User: Target, a DUF2442 domain-containing protein from Acidobacteriota: MIKIIEARALSPYRLYVKFSDGEEGEIDLSALAGQGVFAAWNDPEFFKRVHISSTGRSLEWGNLIDLCADSLYMSLTGQSPQELFPKLAHEGMRA

Starting minibinder: GNIFAHIKPVIVNGKRRYRAAISTSPDPEDLGAILDIIIAETREEAKELAQEYRRKYFPGYLLFVVYLR

Structure prediction before any mutation:
Amino acid sequence: MIKIIEARALSPYRLYVKFSDGEEGEIDLSALAGQGVFAAWNDPEFFKRVHISSTGRSLEWGNLIDLCADSLYMSLTGQSPQELFPKLAHEGMRA
Amino acid sequence: GNIFAHIKPVIVNGKRRYRAAISTSPDPEDLGAILDIIIAETREEAKELAQEYRRKYFPGYLLFVVYLR
């Protein structure tokens, strides 16, 4: 199971993230800034307070916005976490 | 691209449930952007169902979950 183990705001609205398998990267979220509920990021201190959820399965901003780790992993690497552990249906199943 | 799950607690038949509106818009008031609505027993289940939806129909999109009151 892939978890986020390091995350920090580099600037509004960029993040650095690192995953439990060693993959890392930066993501630019500026296209969302000011839109809908993401107007909350107009306060740069709120954006900077991003934190890793208790399970490592998301990034959270307050109790308002949650960025799911699996989607972020796929966006940065081009692979889903499930592709790292394929199932072989006709030869038996492995998790 | 980005896909959103706007999650709101609701009462269904006297029981607390969680309504996730899967949307292409960061604005929960943009009702025309809603693709599907999922009702779940827990917030965690609603998130997992939204992630399954994202994996199936929007591979490579970021999924944001937005908690409404």

Where do they meet?

Expert: The binder's fourth strand pairs with the target backbone at Leu64, Asp66 and Cys68. Binder Leu62, Phe64, Val66 and Phe4 cover a hydrophobic surface that includes target Leu32, Val37, Phe38, Leu67 and Leu72, while binder Lys47 forms a salt bridge with target Asp66. The structures and binding effects discussed here are computed predictions, not measurements.

User: Each variant changes the parent, the best binder so far. What happens with p.Arg55Pro and p.Tyr61Leu?

Expert: The pair is predicted to diminish binding. Pro55 rests against target Gln82, which Arg55 only grazes, and loop position 61 still just brushes target Ser71. Binder Pro26 loses its backbone hydrogen bond to target Val37. Proline may strain the binder's first helix, but neither change is isolated.

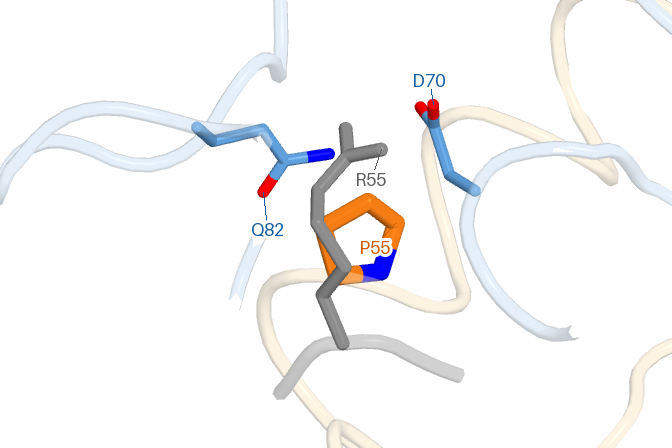
Position 55 with p.Arg55Pro near target Asp70 and Gln82; close-ups show old side chains gray, new ones orange and target residues blue. Here and below, any dashes link polar atoms that lie close in one sampled model; only those that persist from model to model count as bonds in the text.

User: What about p.Pro28Tyr with p.Lys47His?

Expert: This variant is predicted to bind far more weakly. Tyr28 keeps the loop's contact with target Val37, but His47, in the first helix, meets target Cys68 instead of bridging to Asp66. A shorter, mostly neutral histidine probably cannot replace lysine's charge. Binder Pro26 also loses its backbone bond.

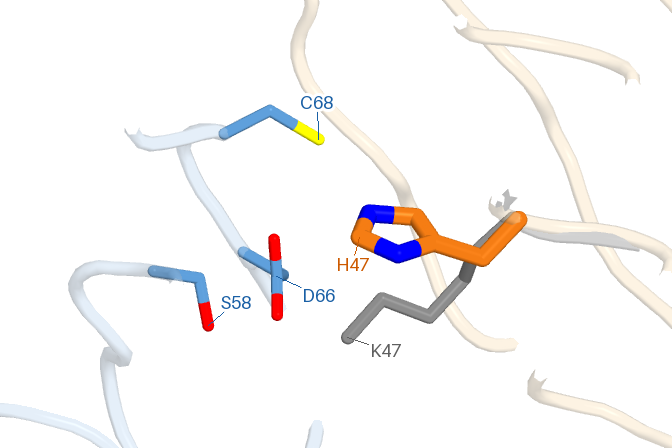
The change p.Lys47His, with target Ser58, Asp66 and Cys68.

User: And p.Gln51Arg with p.Leu62His?

Expert: They are expected to hurt badly, and no reliable complex emerges. Gln51 is peripheral, whereas Leu62 nestles among target Ile27, Leu67, Leu72 and Ser75. Polar histidine in that greasy pocket is the likelier cause.

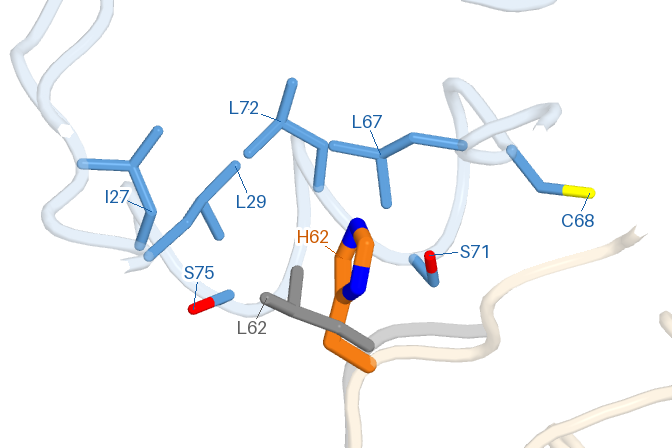
The change p.Leu62His on the parent's pose, near target Ile27, Leu67 and Leu72.

User: How do p.Arg54Asn and p.Phe64Asn fare?

Expert: They make a much poorer predicted binder, with no dependable placement. In the parent, Arg54 leans on target Ser71, and Phe64 covers target Leu32, Phe38 and Leu67. A small amide at 64 would probably leave that nonpolar patch unfilled.

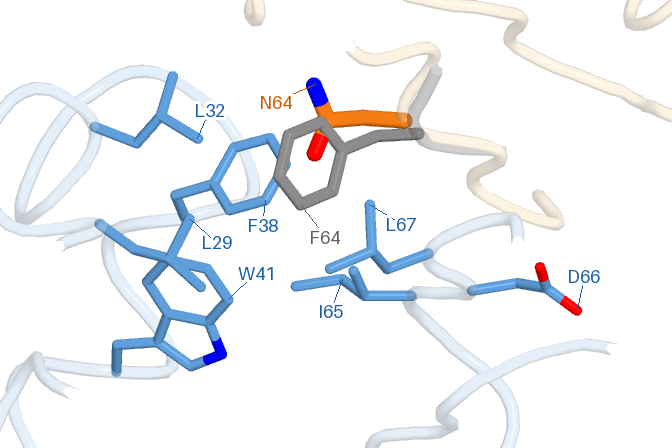
The change p.Phe64Asn on the parent's pose, near target Leu32, Phe38 and Leu67.

User: What of p.Lys47Tyr plus p.Leu62Asp?

Expert: These are predicted to diminish binding sharply, leaving the docking uncertain. Tyrosine removes the charge facing target Asp66, and aspartate would bury a charge beside target Leu67 and Leu72. Either could be costly.

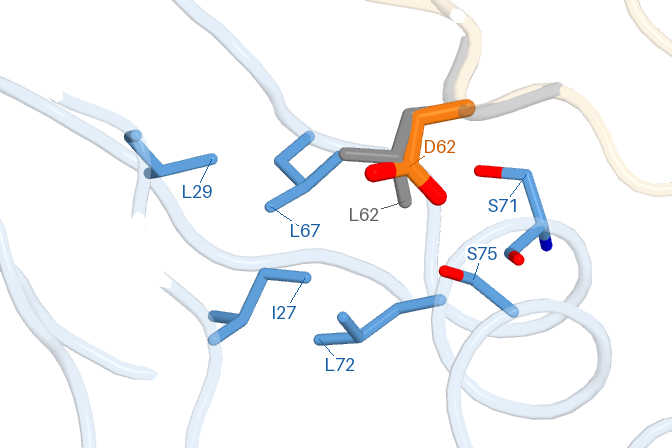
The change p.Leu62Asp on the parent's pose, near target Ile27, Leu67 and Leu72.

User: What do p.Leu63His and p.Val66Ile do?

Expert: Together they are predicted to boost binding, and this variant becomes the parent. His63 preserves the backbone hydrogen bonds to target Cys68 and Ser71. Ile66 keeps valine's contact with target Val37 and also reaches Phe38 and Ile65. Its extra carbon plausibly fills spare hydrophobic space, though the credit cannot be divided.

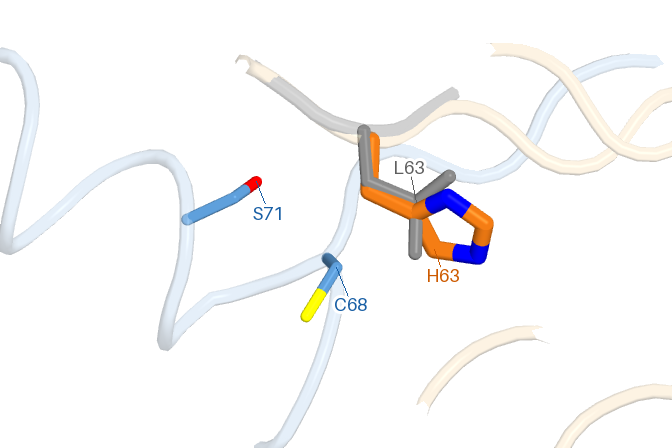
The change p.Leu63His, with target Cys68 and Ser71.

User: From there, what about p.Tyr61Pro and p.Tyr67Leu?

Expert: The variant is predicted to bind much more weakly. Pro61 gains contact with target Met74, but Leu67 lacks tyrosine's contact with target Asn63 and its backbone bond to Leu64. The binder shifts, suggesting that the strand pairing loosens.

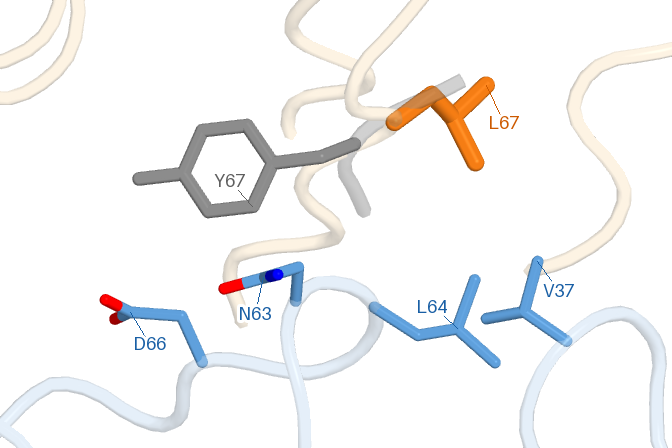
The change p.Tyr67Leu, with target Val37, Asn63, Leu64 and Asp66.

User: And p.Arg54Gln with p.Ile66Leu?

Expert: That combination is expected to hurt greatly. Gln54 gives up arginine's contact with target Ser71. Leu66 meets the same residues as isoleucine, yet the binder moves, pulling its Leu62 away from target Ile27, Leu72 and Ser75. Leucine's different branching may suit this strand less well.

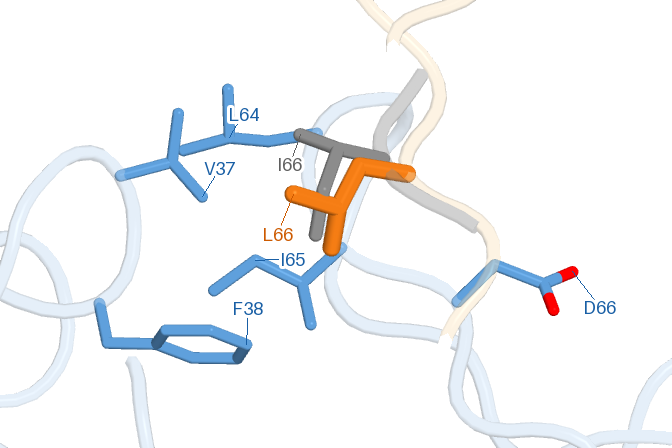
The change p.Ile66Leu near target Val37, Phe38 and Ile65, with the parent laid onto the new pose.

User: What does p.Leu62Ala do alone?

Expert: It yields a far poorer predicted binder, without a trustworthy bound arrangement. Here the effect belongs to one position. Alanine is nonpolar but short, so the pocket around target Leu67 and Leu72 apparently needs bulk too.

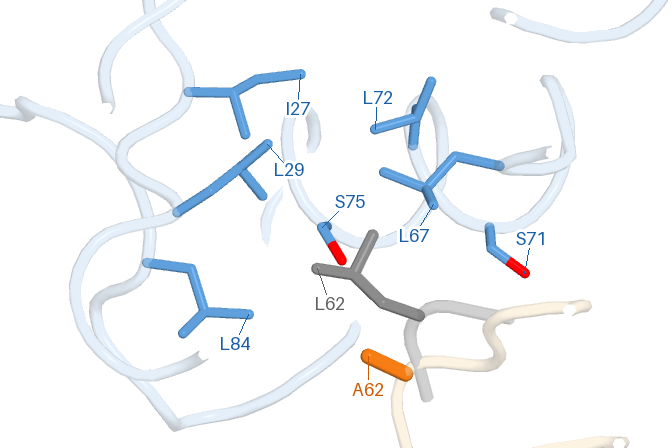
The change p.Leu62Ala, with target Ile27, Leu67, Leu72 and Ser75.

User: How about p.Pro26His and p.Arg54Lys?

Expert: They are predicted to diminish binding substantially. Lys54 still touches target Ser71. His26 hydrogen-bonds to target Gln35 but loses proline's backbone bond to Val37, and binder Asp27 and Pro28 lose contacts too. The new bond may not repay a loosened loop.

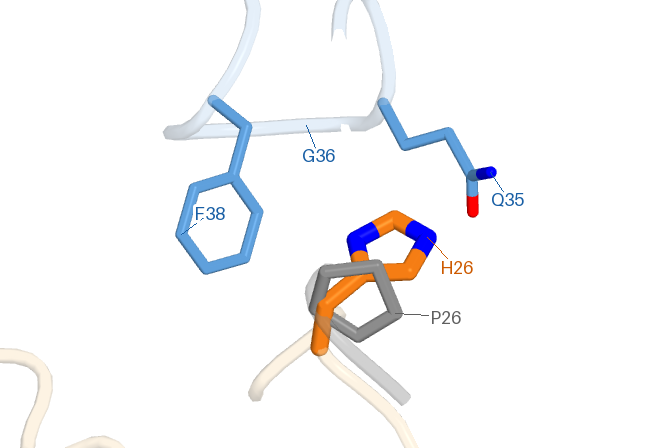
The change p.Pro26His, with target Gln35, Gly36 and Phe38.

User: What follows from p.Arg55Val with p.Ile66Arg?

Expert: Much weaker binding is predicted, and the binder finds no convincing position. Arg55 only skims target Asp70, so suspicion falls on Arg66, which brings charge to the nonpolar target Val37, Phe38 and Ile65.

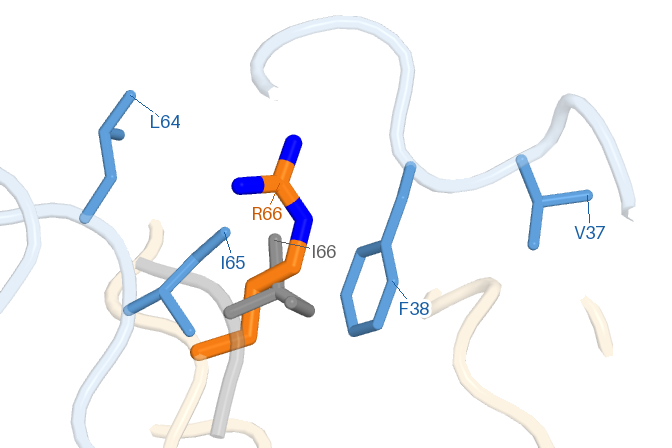
The change p.Ile66Arg, with target Val37, Phe38, Leu64 and Ile65.

User: And p.Pro26Val with p.Val65Asn?

Expert: Predicted binding is about unchanged, so the parent stays. Val26 still meets target Gln35 and Phe38 but loses the backbone bond to Val37. Asn65 retains the strand pairing and adds a hydrogen bond to target Asp66, while binder Arg54 bridges to target Asp70. Gains and losses may cancel.

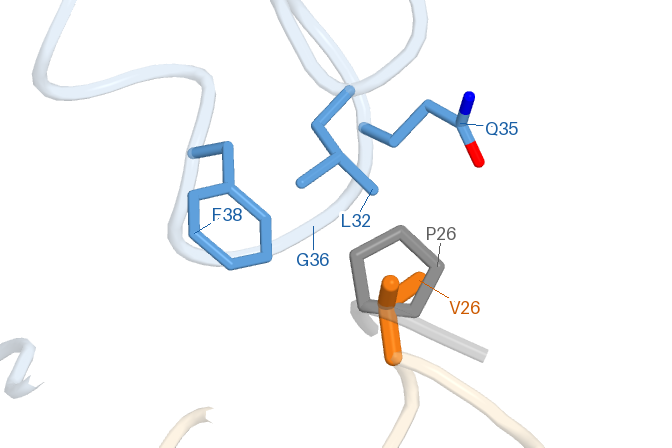
The change p.Pro26Val, with target Leu32, Gln35, Gly36 and Phe38.

User: What about p.His6Tyr and p.Ile7Val?

Expert: This variant is predicted to bind more tightly and becomes the parent. Neither original first-strand residue holds a steady target contact; Tyr6 now grazes target Val37, and Val7 stays clear. Binder Phe64 gains target Ile65, while binder Ile66 loses target Phe38. These small shifts do not clearly explain the gain.

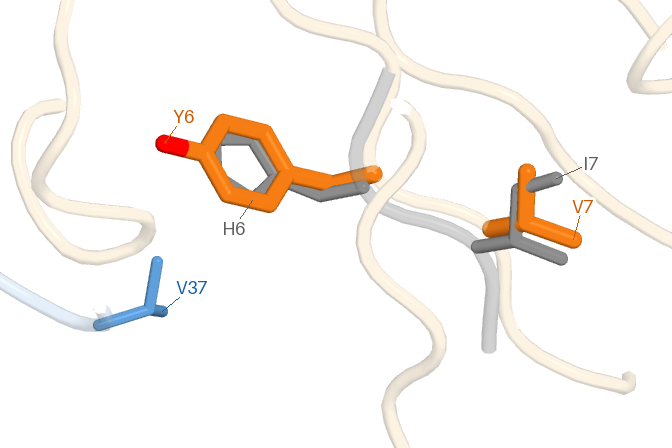
The changes p.His6Tyr and p.Ile7Val, with target Val37.

User: How do p.Lys47Glu and p.Val65Pro fare?

Expert: They are expected to hurt severely, with no credible complex. Glu47 would put negative charge where lysine bonds to target Ser58 and Asp66. Pro65 lacks the backbone NH used in strand pairing, where valine bonds to target Asp66. Either could be responsible.

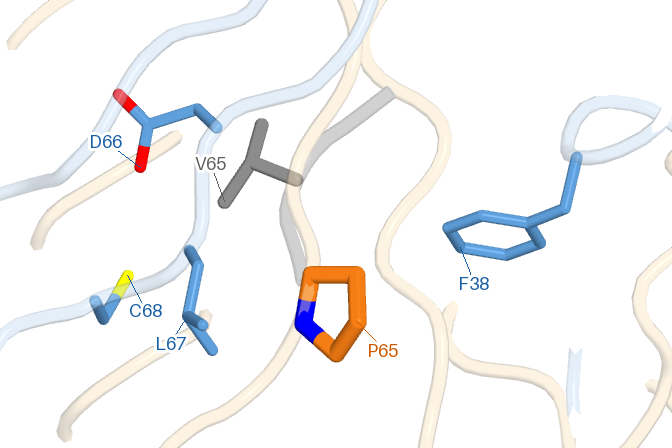
The change p.Val65Pro on the parent's pose, near target Asp66, Leu67 and Cys68.

User: And p.Tyr6Trp with p.Tyr67Trp?

Expert: The result is a much poorer predicted binder. Trp6 presses more fully against target Val37, and Trp67 adds contact with target Asn63 and Leu64 while keeping its backbone bond. However, binder Pro26 loses its bond to target Val37. Crowding is possible, but the contacts leave so large a drop unexplained.

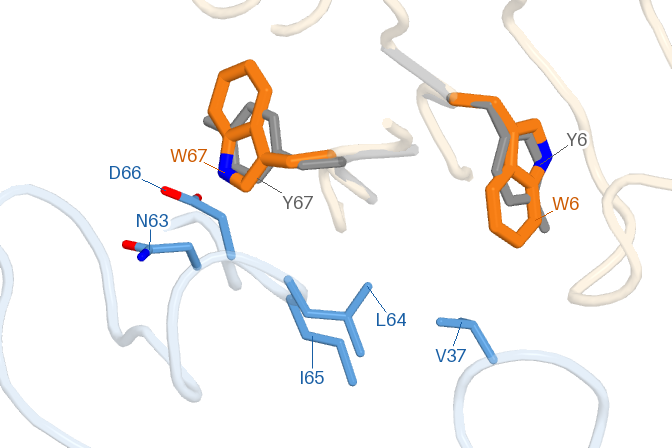
The changes p.Tyr67Trp and p.Tyr6Trp near target Val37, Asn63 and Leu64, with the parent laid onto the new pose.

User: What do p.Gly60Gln and p.Phe64Met do?

Expert: They are predicted to diminish binding greatly. Gln60 reaches target Met74, which glycine does not. Met64 keeps target Leu32, Phe38 and Leu67 but loses Ile65. A flexible chain may fill this patch less well than a ring, though removing glycine could also strain the loop.

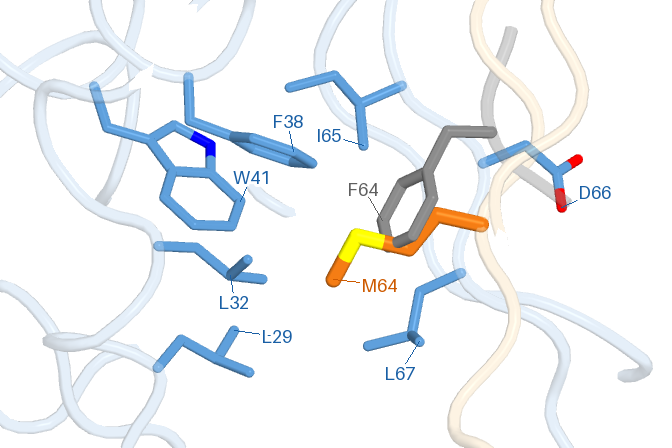
The change p.Phe64Met, with target Leu32, Phe38, Ile65 and Leu67.

User: What about p.Arg54Gln alone?

Expert: It is expected to help, and is carried forward. Gln54 drops arginine's contact with target Ser71, and binder His63 now leans against that serine instead of target Cys68. Perhaps the shorter side chain lets histidine settle. This also points to Leu66 as the problem in the earlier pairing, although the parent differs.

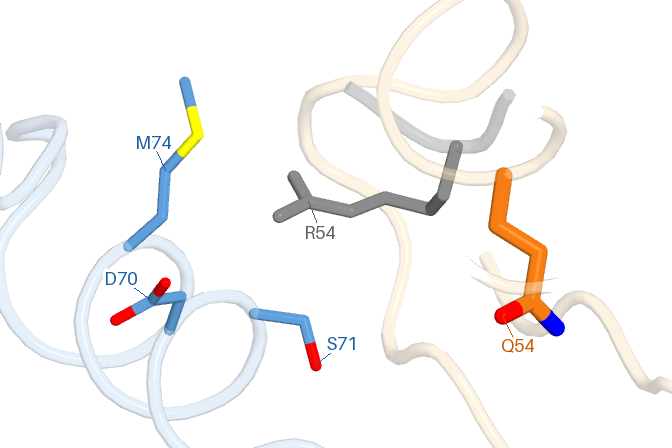
The change p.Arg54Gln, with target Asp70, Ser71 and Met74.

User: And p.Pro26Met with p.His63Ser?

Expert: This variant is predicted to bind more weakly. Met26 reaches target Leu32, which binder Phe4 no longer touches, and loses proline's backbone bond to target Val37. Ser63 keeps its backbone bonds but lacks histidine's snug fit against target Ser71. Both changes may contribute.

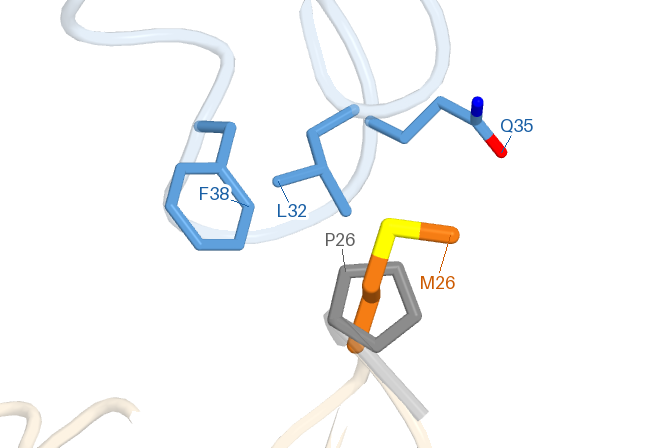
The change p.Pro26Met, with target Leu32, Gln35 and Phe38.

User: What happens with p.Phe4Leu and p.Leu62Val?

Expert: They make a far poorer predicted binder. Leu4 loses target Phe38 and only brushes Leu32. Val62 meets target Ser75 instead of Leu67 and Leu72. The binder shifts and its Lys47 salt bridge breaks, suggesting that the smaller side chains cannot hold it in place.

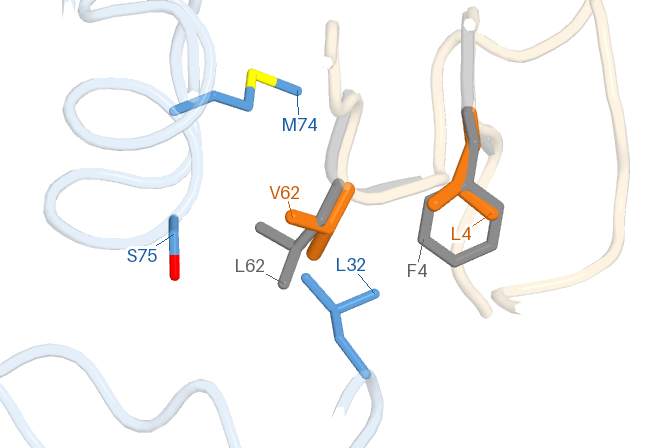
The changes p.Leu62Val and p.Phe4Leu near target Leu32, Met74 and Ser75, with the parent laid onto the new pose.

User: Which design is best overall?

Expert: The one carrying p.His6Tyr, p.Ile7Val, p.Arg54Gln, p.Leu63His and p.Val66Ile. It is predicted to bind far more tightly than the start, with a confidently modelled interface.

Final sequence: GNIFAYVKPVIVNGKRRYRAAISTSPDPEDLGAILDIIIAETREEAKELAQEYQRKYFPGYLHFVIYLR

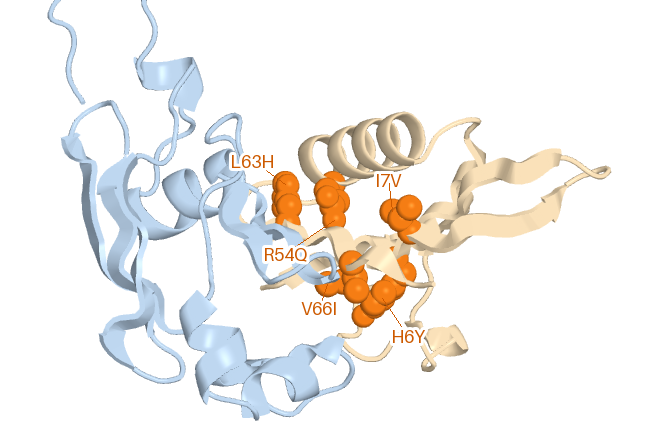
The final complex, target pale blue and binder pale orange, with changed side chains as orange spheres.

User: So what does this target want?

Expert: The predictions favor a binder strand whose positions 63, 65 and 67 pair with target Cys68, Asp66 and Leu64, with hydrophobic side chains between them. Leu62, filling the pocket at target Leu67 and Leu72, is the clearest requirement. Aromatic Phe64 and Phe4 suit target Leu32 and Phe38, and Ile66 suits target Val37 and Ile65.

Around that core, they favor binder Lys47 opposite target Asp66, His63 against target Ser71, Gln54 over arginine, tyrosines at 6 and 67, and a Pro26 loop bonded to target Val37, though one variant tolerates valine there. Most of these preferences come from paired changes, so they are inferences.

They disfavor smaller, polar or charged residues at binder positions 62 and 64, leucine or arginine at 66, proline in the pairing strand, loss of the charge at 47, and enlarging both tyrosines to tryptophan.